The starting design is a nanobody set against a tail assembly chaperone, with its CDR loops spread over the target's helices and a neighboring loop.

Target: MKEITKKIEYKGNEYKLVFNLNVMEEIQNKYGTVARWGEITDGGKKNEPNIKALRFGITCMINEGIEIDNDEKGTDIPLLTEKQVGRIISELGIEEVAEQMQSAVVDSTKSSEKNS

Starting nanobody: QVQLVESGGGLVQAGDSLRLSCAASGRTSRLGSMAWFRQAPGKEREFVAAINQLFGTTYYADSVRGRFTISKDNAKNTVNLRMNSLKSEDTAIYYCAARRILSGYDIEKPENYNYWGQGTQVTVSS

The predicted pose of the binder on its target:
């Protein structure tokens, strides 16, 4: 089976980007809908991309990946703060990390569409 | 890189419907938005519709709102434009275009698009 989980690497650590119902709920709680979050993140018509929205979504996705791994492996690796994620994005490049985030979201949607 | 190929153009009569498709290939994960533009003879290329890749937010020119529908198929990396109630003024070459993620600039401006297809002719006769 192909690996469908996207990930980013930073200072020898590997962070999975997971987009599932838990992440969708966190985004909905903060932005109302995942569609609104996507619009704010991308900037749309005349707005600049919203860096805070981008970082929040990436943080949710990384932390869900950590929680899943902790549950499966019986570990207790701490979650990342938004500021820690901001440093990762700054060092790796905003466009590159955003590309990985978008790929993870799109891949999750493809799986949903097939099962529907 | 990214390549875009349009299909579905043709000659139709006023009131008819037509469906255009744009197939994207290459490093499509870097694309933030895809759009349709059109150009009639002697006129500037004008915005028709766009769709955001992340969650499918759509944008329409006032002249086509309610008649045209843009949609995407993530499994096939295609963007479709369904054109209903076609009018003679819809006659043009229709271009598929794409821009990178986080481009932030006006989605309706053709100069903000990095990738372009070759175009497909749509002719609407009365």
């Amino acid at each position: 089976m192909k690996e469908i989980t996207k990930k980013i690497e930073y200072k020898g650590n590997e962070y999975k980007l997971v987009f599932n119902l838990n992440v969708m709920e966190e985004i909905q709680n903060k932005y109302g809908t995942v569609a609104r979050w996507g619009e704010i993140t991308d900037g749309g018509k005349k707005n600049e991309p919203n860096i805070k929205a981008l970082r929040f979504g990436i943080t949710c996705m990384i932390n869900e990946g950590i929680e899943i791994d902790n549950d499966e492996k019986g570990t207790d690796i701490p979650l990342l703060t938004e500021k820690q994620v901001g440093r990762i994005i700054s060092e790796l490049g905003i466009e590159e990390v955003a590309e990985q985030m978008q790929s993870a979201v799109v891949d999750s949607t493809k799986s949903s569409e097939k099962n529907s | 890189q990214v390549q875009l190929v349009e299909s579905g153009g043709g000659l139709v009569q006023a009131g008819d419907s037509l469906r255009l498709s744009c197939a994207a290939s290459g490093r499509t994960s870097r694309l933030g938005s895809m759009a349709w533009f059109r150009q009639a003879p002697g006129k500037e290329r004008e915005f028709v519709a766009a769709i955001n890749q992340l969650f499918g937010t759509t944008y329409y020119a006032d002249s086509v709102r309610g008649r045209f529908t843009i949609s995407k198929d993530n499994a096939k990396n295609t963007v479709n434009l369904r054109m209903n109630s076609l009018k003679s003024e819809d006659t043009a070459i229709y271009y598929c275009a794409a821009r990178r993620i986080l481009s932030g600039y006006d989605i309706e401006k053709p100069e903000n698009y990095n990738y372009w297809g070759q175009g497909t002719q749509v002719t609407v006769s009365s």

Numbering runs sequentially along each chain, without an antibody scheme. Every structure and outcome here is a computed prediction, not an experimental measurement.

In the binder's CDR1, Arg27 pairs with target Glu96 and Glu99. In CDR2, Phe55 nestles among target Phe19, Val34, Ala35, Trp37 and Val105. In CDR3, Arg99, Arg100 and Glu108 form salt bridges with target Asp42, Glu95 and Lys45, respectively. Each round changes the working design, meaning the best binder so far.

Q: What do G56S and I101L do?

A: Predicted binding is stronger, and both enter the working design. In CDR3, Leu101 keeps isoleucine's contacts with target Ala98 and Gln102 and adds Asp42, so its different branching may fit better. Position 56 in CDR2 makes no lasting contact either way. Binder Tyr59, Tyr105 and Ile107 gain contacts, while Asn52 loses a hydrogen bond.

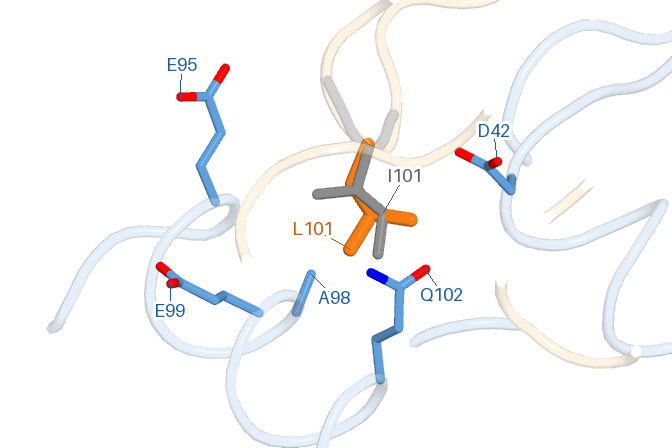
I101L beside target Asp42, Ala98 and Gln102, with the old side chain gray, the new one orange and target residues blue. The close-ups each come from a single predicted structure, whose polar contacts are dashed; the description keeps to bonds found in a majority of the models.

Q: What happens with R99K and S103Q in CDR3?

A: Predicted binding is about the same, so neither is kept. Lys99 forms a salt bridge with target Asp42, which Arg99 only grazes in the current model, and Gln103 reaches a hydrogen bond with target Glu95. Binder Ile107 loses its contact with target Gly44, perhaps offsetting these gains.

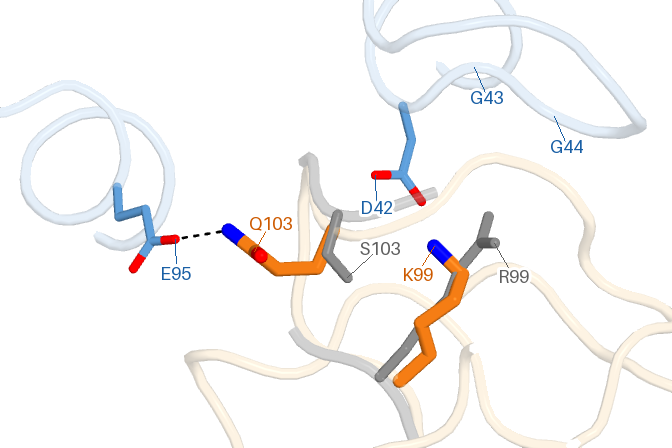
R99K and S103Q near target Asp42, Gly43, Gly44 and Glu95.

Q: How do Y59F and Y105D fare?

A: The pair weakens predicted binding and is dropped. Without a hydroxyl, Phe59 in CDR2 cannot hydrogen-bond to target Glu39, and it also loses contact with target Lys45. In CDR3, Asp105 gives up the tyrosine's packing against target Glu48 and brings negative charge to an acidic neighborhood. Either could be responsible.

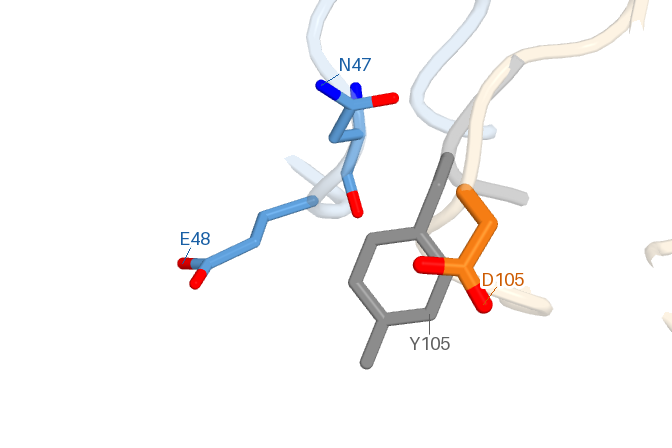
Y105D beside target Asn47 and Glu48.

Q: What about S33A and D106E?

A: Predicted binding is weaker, and the working design stands. Ala33 in CDR1 loses serine's faint contact with target Asp42, while Glu106 in CDR3 gains a backbone hydrogen bond with target Lys45. These contacts do not explain the decline.

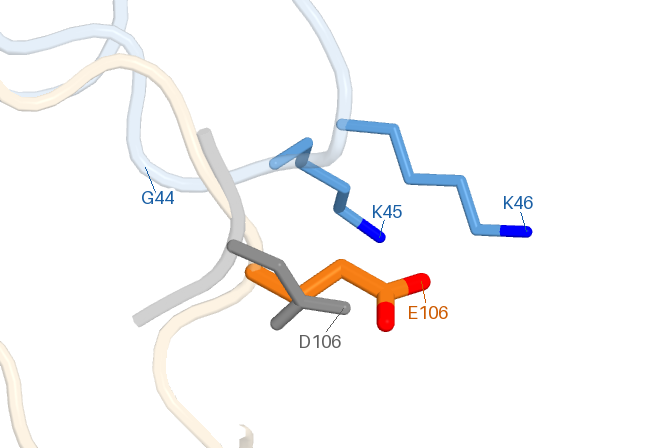
D106E near target Gly44, Lys45 and Lys46.

Q: What comes of N52Q, Q53W and S103G?

A: Predicted binding is far stronger, and all three are carried forward. In CDR2, the longer Gln52 hydrogen-bonds to the backbone of target Gly43, which asparagine only brushes, and Trp53 rests against target Gln102. Gly103 makes little contact but may help CDR3 settle. The gain, which belongs to the trio as a whole, comes despite binder Arg27 losing its salt bridge to target Glu96.

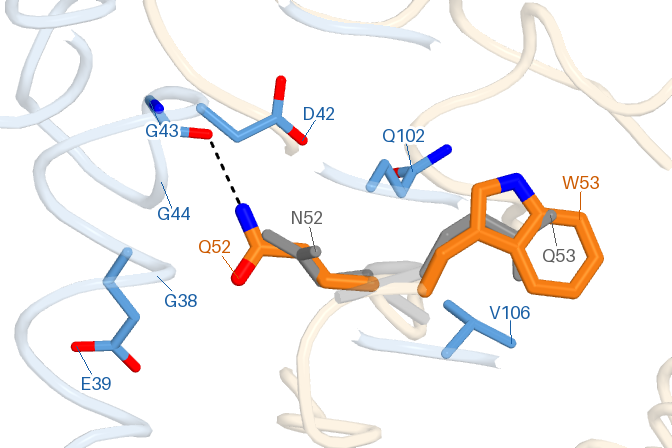
N52Q and Q53W near target Asp42, Gly43 and Gln102.

Q: What is the effect of R30L, G32N and L54F?

A: Predicted binding is far weaker, with no reliable pose, and the set is discarded. In the working design, CDR1's Arg30 and Gly32 hardly meet the target, but CDR2's Leu54 fits against target Gly38, Met101, Gln102 and Val105. A ring might crowd that site, or CDR1 might need its glycine.

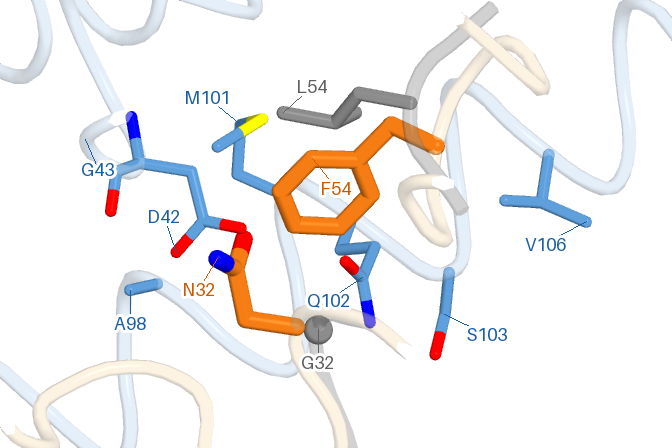
L54F and G32N, laid onto the earlier pose, near target Asp42, Met101 and Gln102.

Q: How does the design respond to G32K and L101V?

A: No convincing complex emerges, and predicted binding is much weaker, so both are left behind. Valine may be too short to reproduce Leu101's packing on target Asp42, Ala98 and Gln102. Both replacements of binder Gly32 coincide with a lost pose, suggesting little room there, though neither is tested alone.

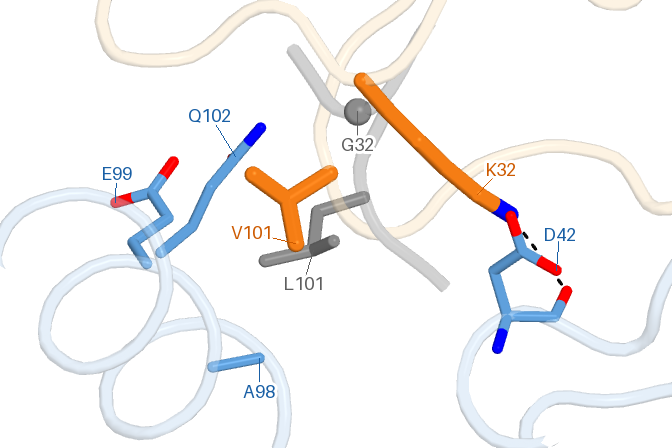
L101V and G32K near target Asp42, Ala98 and Gln102.

Q: Where do S29V and S56Y lead?

A: They lead to far weaker predicted binding and are not kept. Val29 in CDR1 loses serine's light contacts with target Glu99 and Gln102, and Tyr56 merely skims target Val106. The cost may be indirect: binder Gln52 loses its bond to target Gly43, and Tyr59 and Leu101 each lose a contact, although Gln52 and Trp53 find new packing.

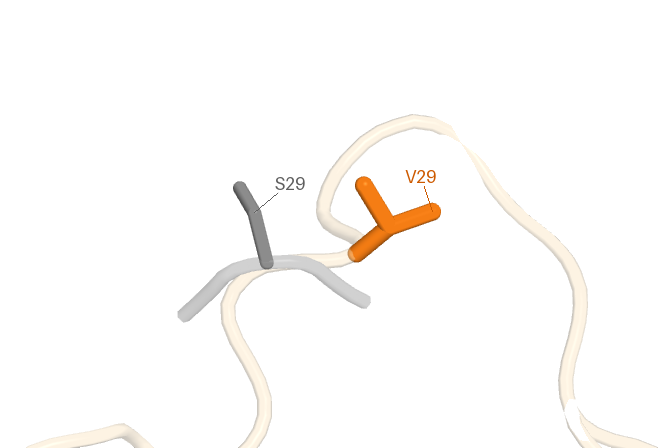
S29V, with the old binder laid onto the new pose and no target residue close enough to draw.

Q: What do R27S and R99H do?

A: Predicted binding weakens sharply, and the working design stays. By this stage Arg99 has a salt bridge with target Asp42 and a hydrogen bond to the target's Gly43 backbone. Shorter and mostly uncharged, His99 bonds to target Asn47 instead, and the pose shifts. Arg27 has only a marginal contact to lose, making position 99 the likelier cause.

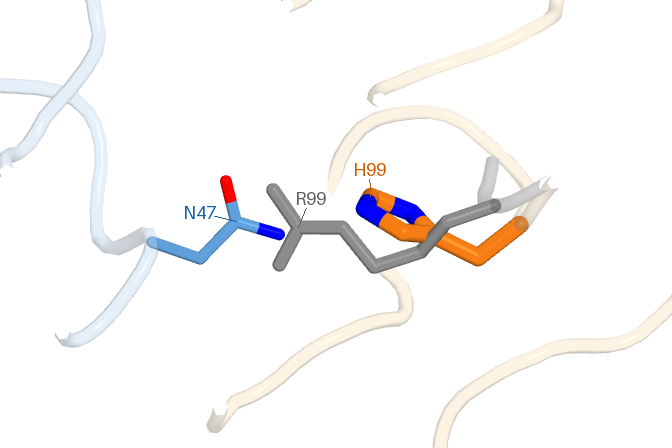
R99H near target Asn47, with the old binder laid onto the new pose.

Q: How do G103R and I107L in CDR3 fare?

A: Predicted binding is weaker, so both are dropped. Arg103 gains a salt bridge with target Glu95. Leu107 still touches target Gly44 but lacks isoleucine's backbone hydrogen bond to it, and binder Tyr59 loses contact with that glycine too. A looser hold on the loop may outweigh the new charge pair.

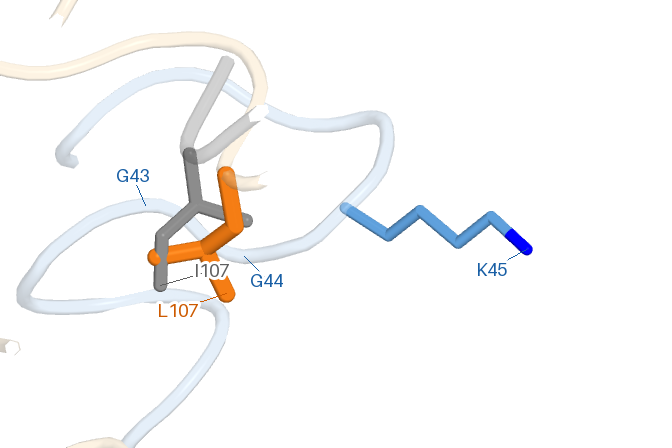
I107L beside target Gly43, Gly44 and Lys45.

Q: What happens with F55M, L102I and E108Y?

A: The result is far weaker predicted binding, and none is retained. Met55 misses target Phe19 and Val105, which the broad phenylalanine ring reaches. Ile102 finds other packing in CDR3 but loses leucine's backbone hydrogen bond to target Asp42. Tyr108 gives up the salt bridge with target Lys45. Any of these losses could matter.

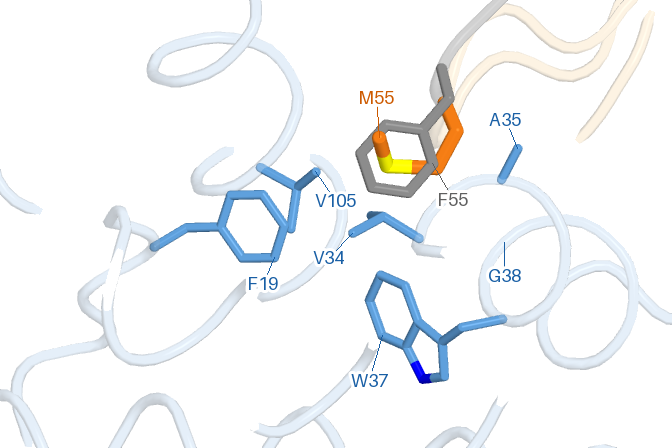
F55M among target Phe19, Val34, Trp37 and Val105.

Q: What about Y105R and I107V?

A: Predicted binding is much weaker, no dependable pose is found, and the pair is set aside. In the working design, Tyr105 lies along target Lys46, Asn47 and Glu48, while Ile107 holds target Gly44. Neither charge at position 105 has appeared in an improved design, hinting that the flat ring matters.

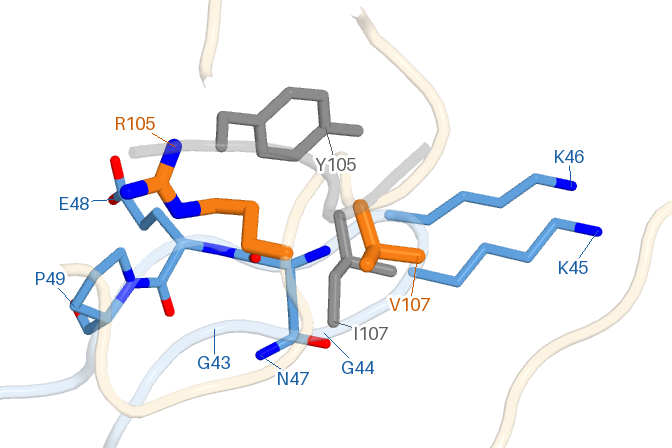
Y105R and I107V, laid onto the earlier pose, along the target loop from Gly43 to Pro49.

Q: What comes of W53Q and N112S?

A: Predicted binding is stronger, and both join the working design. The restored Gln53 packs against target Gln102 as tryptophan does, so the large ring seems unnecessary. Position 112 in CDR3 has no stable contact before or after. The benefit may be indirect, as binder Arg99 and Tyr105 gain hydrogen bonds to the backbone of target Asp42 and Asn47, respectively.

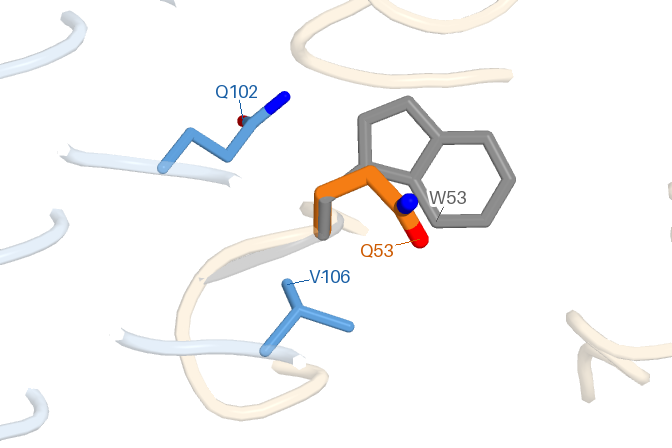
W53Q near target Gln102 and Val106.

Q: What is the effect of Q52E and G104L?

A: With predicted binding far weaker and no trustworthy pose, neither is kept. Glu52 cannot donate glutamine's hydrogen bond to target Gly43, and it puts negative charge near target Glu39 and Asp42. Leu104 may also crowd CDR3 where glycine skirts target Asp42, Glu48 and Pro49.

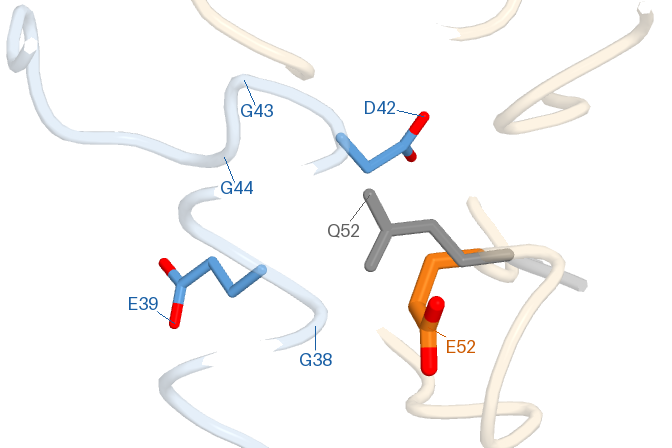
Q52E near target Glu39, Asp42 and Gly43.

Q: How do Q52L, Q53W and R99K fare?

A: Predicted binding is weaker, and the working design is unchanged. Leu52 trades the hydrogen bond to target Gly43 for packing on target Glu39 and Asp42, while Trp53 still meets target Gln102. Lys99 keeps the salt bridge to target Asp42 but lacks arginine's two bonds to the target backbone. Lysine's earlier neutral round comes before those bonds appear, so their loss may matter here.

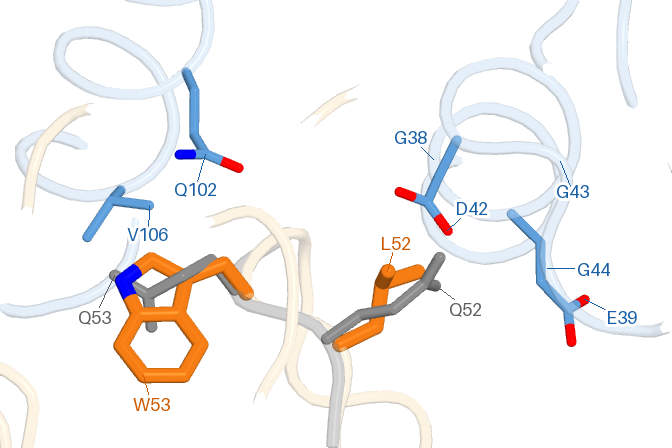
Q52L and Q53W near target Glu39, Asp42, Gly43 and Gln102.

The best design overall comes from the W53Q and N112S round. It differs from the start by N52Q, G56S, I101L, S103G and N112S, with far stronger predicted binding and a confidently modelled interface.

Final nanobody: QVQLVESGGGLVQAGDSLRLSCAASGRTSRLGSMAWFRQAPGKEREFVAAIQQLFSTTYYADSVRGRFTISKDNAKNTVNLRMNSLKSEDTAIYYCAARRLLGGYDIEKPESYNYWGQGTQVTVSS

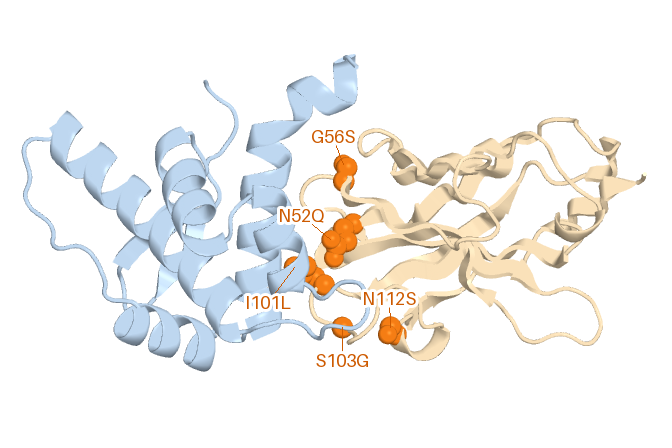
The final complex, with the target pale blue, the binder pale orange and side chains that differ from the start as orange spheres.

What does this target want? Since changes come in groups, advice on any single position is an inference. Against the target's helices, the predictions favor a binder with aromatic Phe55 in the hydrophobic patch, leucines at 54, 101 and 102, and Arg100 facing target Glu95. Around the target's stretch from Glu39 to Pro49, they favor hydrogen bonds from binder Gln52, Tyr59 and Arg99, packing and backbone bonds from Tyr105 and Ile107, and acidic Glu108 opposite target Lys45.

The predictions also favor keeping glycine at binder positions 32, 103 and 104. They argue against bulk at 56, an acidic or greasy side chain at 52, charge at 105, and trading bonds with the target loop's backbone for a new salt bridge.